# Designing a nanobody against a bacterial sulfur carrier

A tryptophan on a helix is the landmark of this site on the molybdopterin synthase sulfur carrier subunit, with acidic residues and lysines around it.

Target sequence: MKIKLRFFGQLRDLTKRDEIELEVQNKTTVGDLIWLVGERFPQLREHLKVVSFAVDNEYATKDSELKDGNEVGLLPPISGGSHG

Starting nanobody: QVQLVESGGGVVQTGDSLMLSCTVSGHTSGLDIMGWFRQTPRKQREFVAAISIKNGITIYGNSVKGRFTVSRDNAKNMVYLRMNSLKPEDTAVYFCAVYVDVSPDPVSFGYEEYWGQGTQVTVSS

All structures here are computed, as is every verdict on whether an edit strengthens, weakens or preserves binding; nothing is measured. Numbering runs sequentially along each chain, without an antibody scheme. Each mutant edits the running best, the top-ranked binder so far.

## Mutant 1

What happens on changing aspartate 101 to glycine and tyrosine 111 to threonine?

Result: The mutant ranks far worse than the start. In CDR3, Asp101 forms a salt bridge with target Lys62, and Tyr111 lies against target Trp35. No reliable pose emerges without them, and either loss could be responsible.

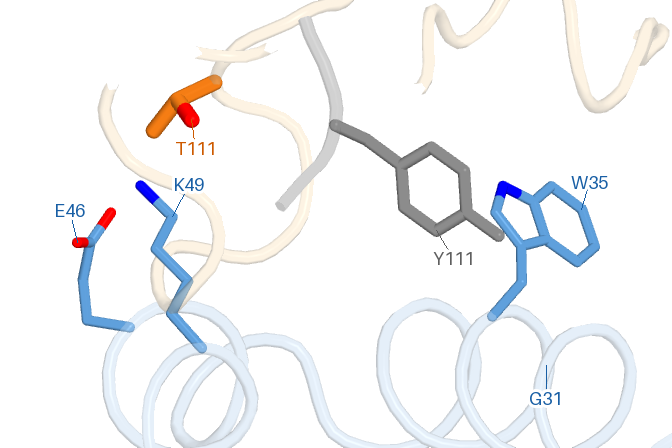
Tyrosine 111 to threonine, overlaid on the earlier pose near target Trp35, with the old side chain gray, the new orange and target residues blue. Only one of the repeated predictions is pictured each time, with dashes for its possible hydrogen bonds; the description keeps to bonds found in a majority of the models.

## Mutant 2

How does proline 106 to tryptophan fare?

Result: It scores below the start. This CDR3 proline rests on target Thr61 and makes a backbone hydrogen bond with target Lys62. The mutant's placement is uncertain, perhaps because proline's rigid ring shapes the loop for that bond.

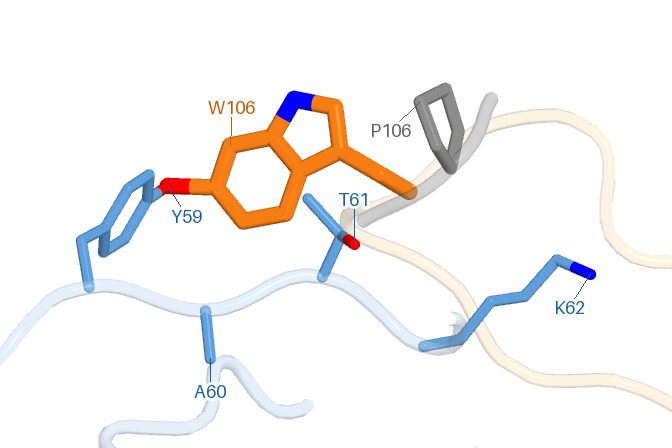
Proline 106 to tryptophan beside target Thr61 and Lys62.

## Mutant 3

What about isoleucine 57 to serine with tyrosine 99 to histidine?

Result: The pair is predicted to weaken binding. Ile57 in CDR2 touches target Gln25, Lys27 and Asp32, while Tyr99 in CDR3 meets target Trp35 and hydrogen-bonds to target Glu39. The smaller, polar replacements may pack less well, though no dependable pose confirms this.

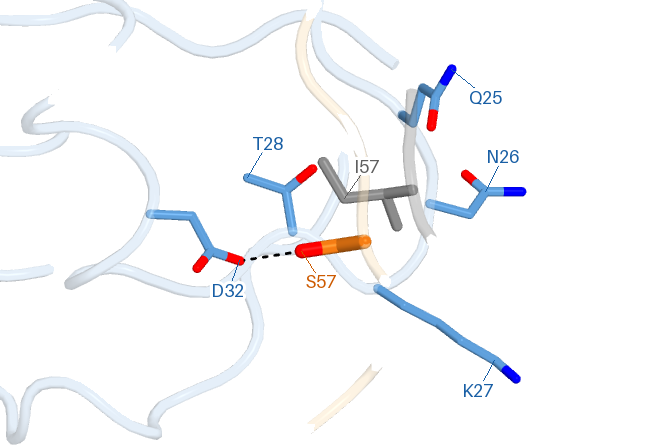
Isoleucine 57 to serine near target Gln25, Lys27 and Asp32.

## Mutant 4

What does phenylalanine 109 to aspartate do?

Result: It is expected to hurt badly. The CDR3 ring sits among target Gly31, Ile34 and Phe53. Burying a charge in this nonpolar patch is probably costly, and the mutant finds no convincing fit.

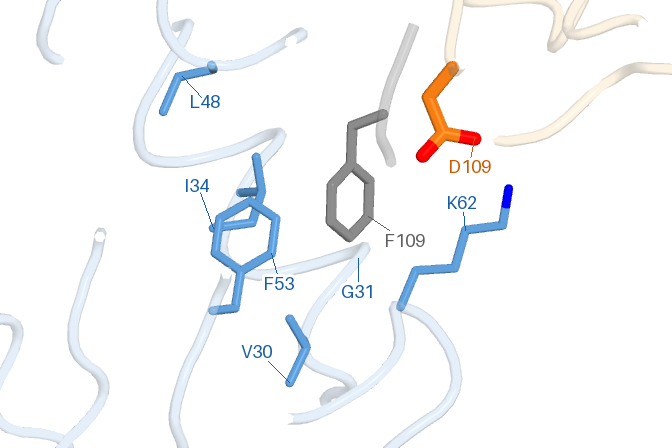
Phenylalanine 109 to aspartate, overlaid on the earlier pose near target Gly31, Ile34 and Phe53.

## Mutant 5

How does glycine 110 to aspartate compare?

Result: It ranks better than the start and becomes the running best. Glycine makes no lasting contact, whereas aspartate forms a salt bridge with target Lys49. The side chain that fares so poorly one position earlier in CDR3 likely helps here because it meets an opposite charge.

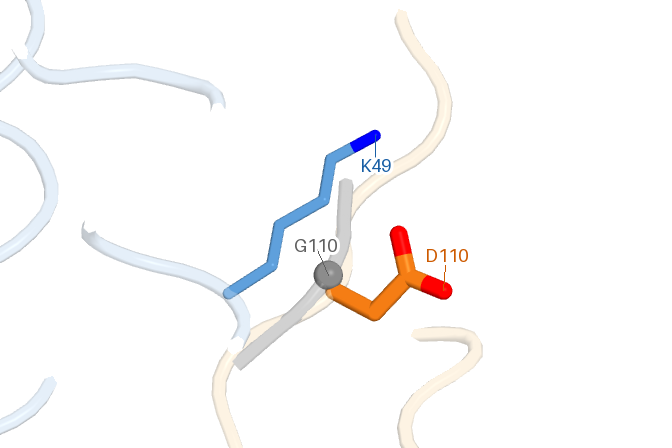
Glycine 110 to aspartate beside target Lys49.

## Mutant 6

What follows from tyrosine 99 to isoleucine and serine 103 to glutamate?

Result: The mutant scores far below the running best and cannot be placed reliably. Isoleucine lacks the ring and hydroxyl that Tyr99 offers target Trp35 and Glu39. Ser103, also in CDR3, only grazes target Lys62, but its edit may share the blame.

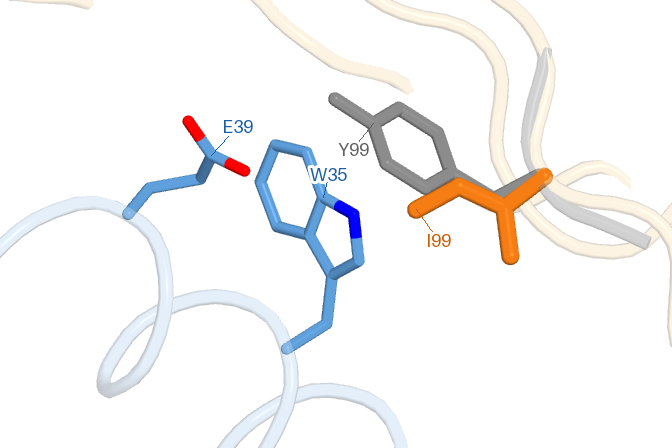
Tyrosine 99 to isoleucine, overlaid on the earlier pose near target Trp35 and Glu39.

## Mutant 7

Where does isoleucine 57 to histidine rank?

Result: It ranks far worse, with no trustworthy pose. Isoleucine fits against target Gln25, Lys27 and Asp32. Although these are polar, their carbon stretches may suit an aliphatic neighbor better than a polar ring.

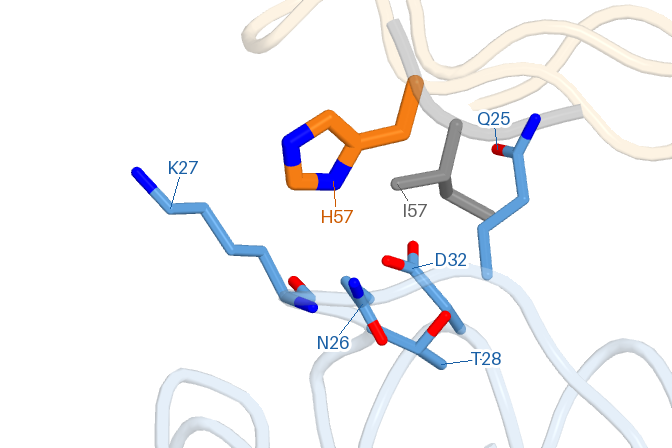
Isoleucine 57 to histidine near target Gln25, Lys27 and Asp32.

## Mutant 8

What comes of phenylalanine 109 to glutamine with aspartate 110 to tyrosine?

Result: Together they are predicted to be very harmful. Glutamine brings a polar group where the ring meets target Gly31, Ile34, Trp35 and Phe53, and tyrosine cannot keep the salt bridge to target Lys49. Both may contribute, as the pose is unresolved.

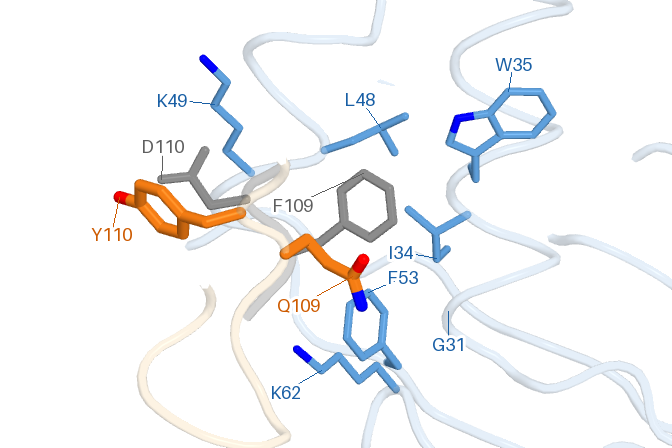
Phenylalanine 109 to glutamine and aspartate 110 to tyrosine near target Ile34, Lys49 and Phe53.

## Mutant 9

How do proline 106 to arginine and serine 108 to glycine fare?

Result: They score below the running best. Arginine loses proline's contacts with target Thr61 and Lys62, and binder positions 105 and 108 lose their hydrogen bonds to that lysine. Binder Gly108 instead bonds to the target backbone at Val51, and Phe109 at Leu48 and Lys49. These new bonds apparently do not repay the losses.

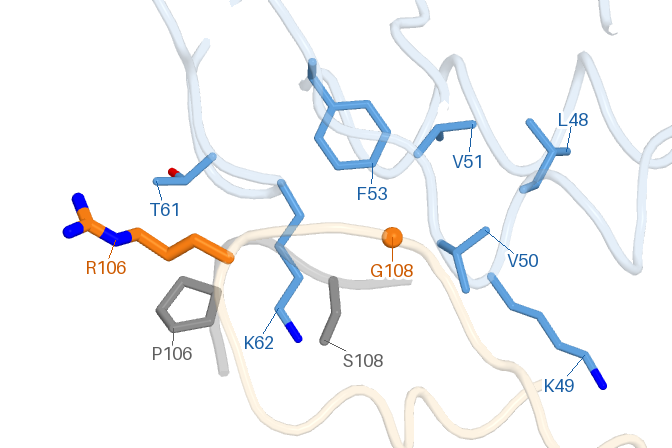
Serine 108 to glycine and proline 106 to arginine near target Val51, Thr61 and Lys62.

## Mutant 10

What about alanine 50 to methionine with serine 108 to tryptophan?

Result: This pair is predicted to weaken binding greatly. Ala50 in CDR2 touches target Trp35, and the backbone of binder Ser108 bonds to target Lys62. Either larger side chain may crowd the interface, but no clear pose shows which.

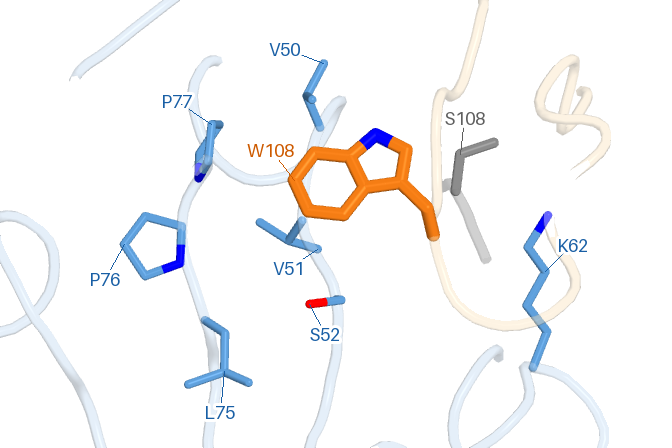
Serine 108 to tryptophan near target Val51 and Lys62.

## Mutant 11

What do glycine 56 to leucine and aspartate 110 to leucine change?

Result: The mutant ranks worse. Binder Leu110 still touches target Lys49 but cannot pair with its charge, a plausible cause. In CDR2, Leu56 also gives up glycine's faint contact with target Gln25.

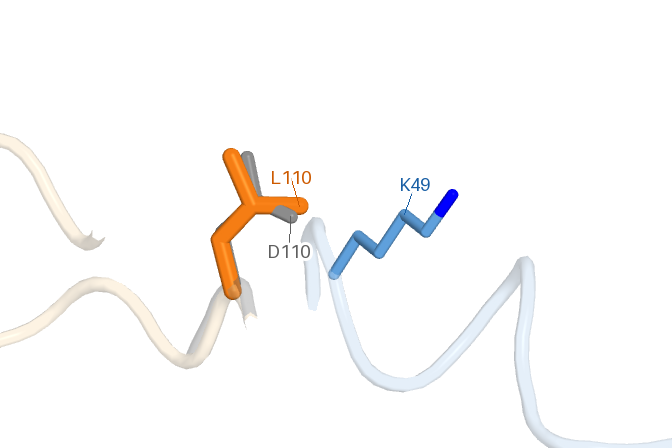
Aspartate 110 to leucine beside target Lys49.

## Mutant 12

How does alanine 50 to threonine with proline 106 to glycine score?

Result: It scores far below the running best, and its placement is doubtful. Threonine adds a polar branch beside target Trp35, while glycine may loosen the loop at target Thr61 and Lys62. Their effects cannot be separated.

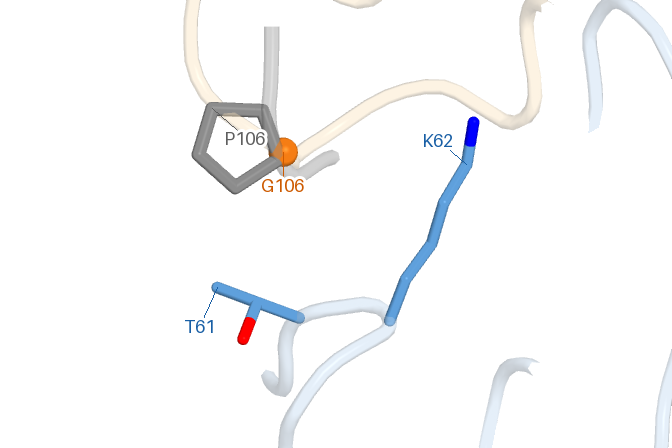
Proline 106 to glycine beside target Thr61 and Lys62.

## Mutant 13

What happens with phenylalanine 109 to methionine and tyrosine 111 to asparagine?

Result: The edits are expected to hurt severely. Both original rings touch target Trp35, and Phe109 also covers the patch around target Ile34. Flexible methionine and small, polar asparagine probably cover less of this surface, and no settled pose emerges.

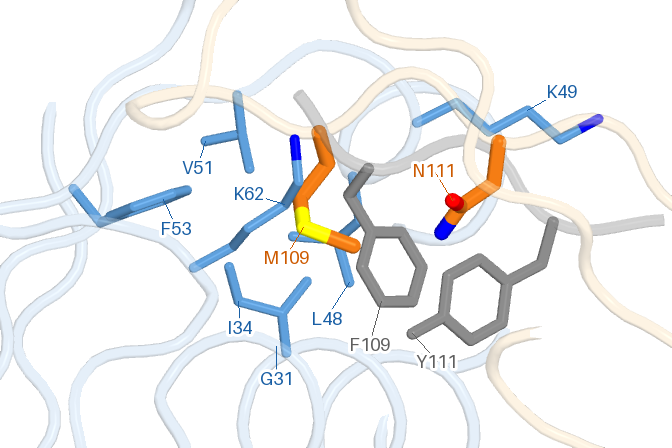
Phenylalanine 109 to methionine and tyrosine 111 to asparagine near target Gly31, Ile34 and Phe53.

## Mutant 14

What about isoleucine 57 to valine with phenylalanine 109 to isoleucine?

Result: The pair is predicted to strengthen binding and joins Asp110 in the running best. Val57 keeps only the contact with target Lys27. Ile109 stays on target Gly31 and Ile34, trading target Trp35 and Phe53 for Lys62. That lysine also gains packing from binder Asp101 and a backbone hydrogen bond from binder Ser103, while binder Tyr111 bonds to the backbone of target Gly31. Smaller hydrophobic side chains may let the loops settle closer, though neither edit is tested alone.

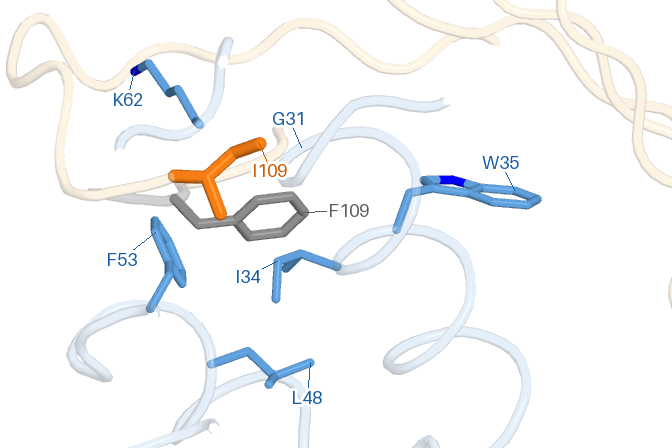
Phenylalanine 109 to isoleucine near target Gly31, Ile34 and Lys62.

## Mutant 15

Where do threonine 58 to isoleucine and tyrosine 111 to arginine lead?

Result: They rank about level with the running best and are not kept. In CDR2, Ile58 loses threonine's side-chain hydrogen bond to target Gln25 but retains the backbone one. Arg111, like tyrosine, lies on target Trp35 and bonds to target Gly31, plausibly because it too has a flat group that donates hydrogen bonds.

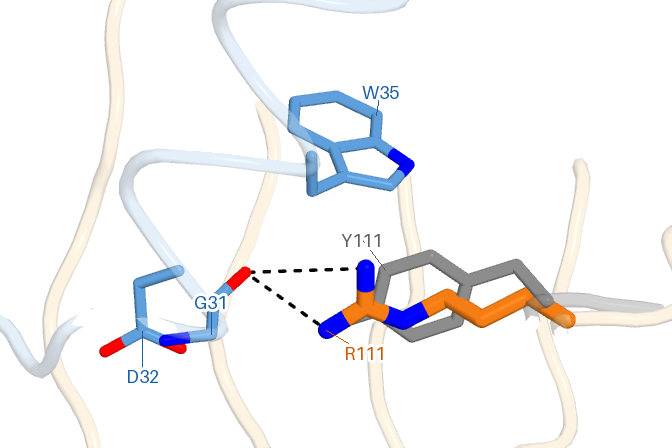
Tyrosine 111 to arginine near target Gly31 and Trp35.

## Mutant 16

What does alanine 50 to isoleucine do?

Result: It is predicted to be harmful. Isoleucine still touches target Trp35, but the binder shifts. Despite new contacts, including a salt bridge from binder Asp32 to target Lys62, framework Phe37 leaves target Glu39 and binder Val57 leaves target Lys27. The extra bulk seems to displace the binder.

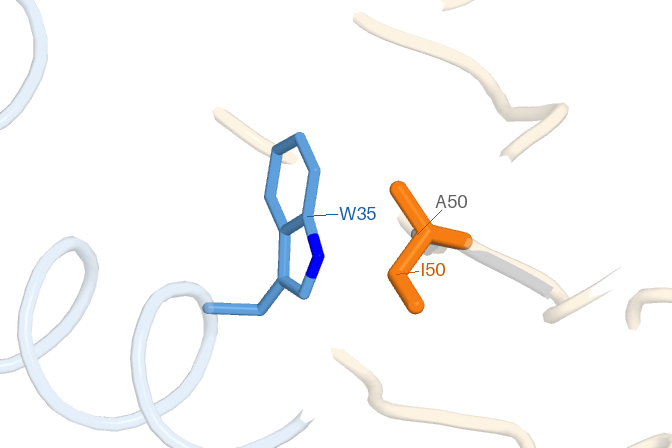
Alanine 50 to isoleucine beside target Trp35, with the old binder overlaid on the new pose.

## Mutant 17

How do isoleucine 33 to glycine and tyrosine 111 to phenylalanine compare?

Result: They rank far worse, without a credible pose. Glycine removes a CDR1 side chain from target Trp35, and phenylalanine lacks the hydroxyl that bonds to target Gly31. Either loss could matter.

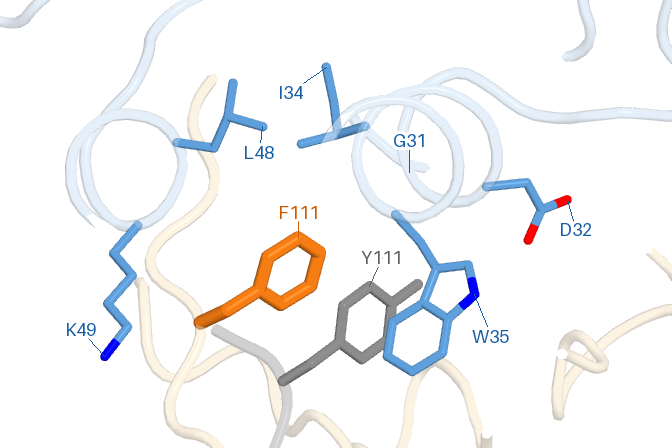
Tyrosine 111 to phenylalanine near target Gly31 and Trp35.

## Mutant 18

What comes of leucine 31 to phenylalanine with glycine 56 to threonine?

Result: The mutant scores above the running best, and both edits carry forward. Position 31 in CDR1 has no stable target contact before or after, and position 56 still only brushes target Gln25. Binder Asp32 no longer sits close to target Asp32, possibly easing repulsion, while binder Ile59 leaves target Leu36. The edited residues' own contacts do not explain the gain.

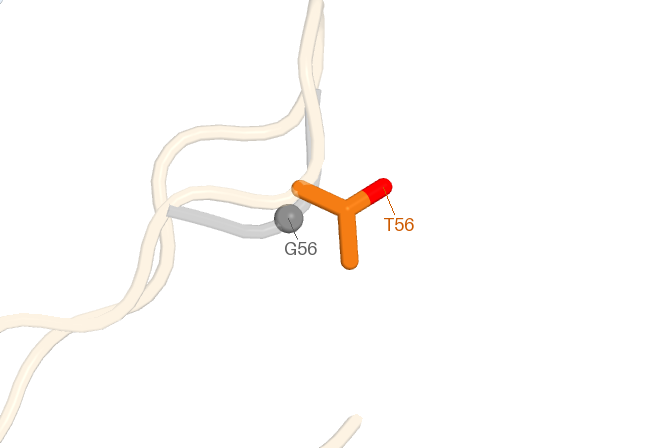
Glycine 56 to threonine, with no target residue near enough to draw.

## Mutant 19

What follows from serine 108 to asparagine and aspartate 110 to lysine?

Result: Binding is predicted to weaken sharply. Asn108 keeps the backbone bond to target Lys62, but Lys110 loses the salt bridge and hardly reaches target Lys49. Binder Arg45 also comes near target Arg45. Charge reversal is the likelier cause, though it is not isolated.

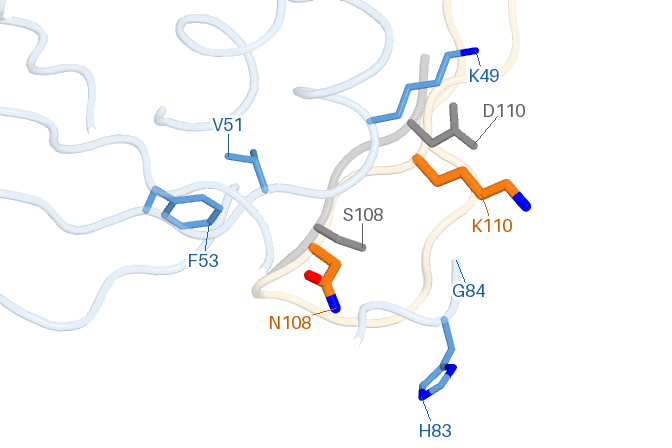
Serine 108 to asparagine and aspartate 110 to lysine near target Lys49 and Val51.

## What this target wants

Mutant 18 is the overall best and ranks far better than the start. It carries Phe31, Thr56, Val57, Ile109 and Asp110.

Final sequence: QVQLVESGGGVVQTGDSLMLSCTVSGHTSGFDIMGWFRQTPRKQREFVAAISIKNTVTIYGNSVKGRFTVSRDNAKNMVYLRMNSLKPEDTAVYFCAVYVDVSPDPVSIDYEEYWGQGTQVTVSS

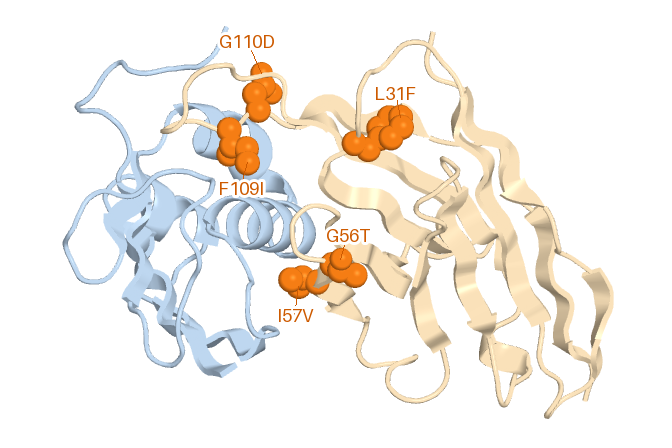
The final complex, with the target pale blue, the binder pale orange and side chains that differ from the start as orange spheres.

The predictions favor a hydrophobic surround for target Trp35, built from binder Ile33, Phe47, Ala50, Ile59, Tyr99 and Tyr111. Position 50 does best small, and position 111 appears to need both packing and a hydrogen bond to target Gly31. Branched hydrophobic side chains suit position 57, against target Lys27, and position 109, against target Gly31, Ile34 and Phe53.

Around this core, the models favor acidic partners for target lysines: Asp110 for Lys49 and Asp101 for Lys62. They also favor keeping binder Pro106 and the CDR3 backbone bonds to target Lys62.

Designs are expected to do better by avoiding bulk at binder position 50, polar side chains at 57 or 109, loss of the negative charge at 110, and edits that strip packing from target Trp35.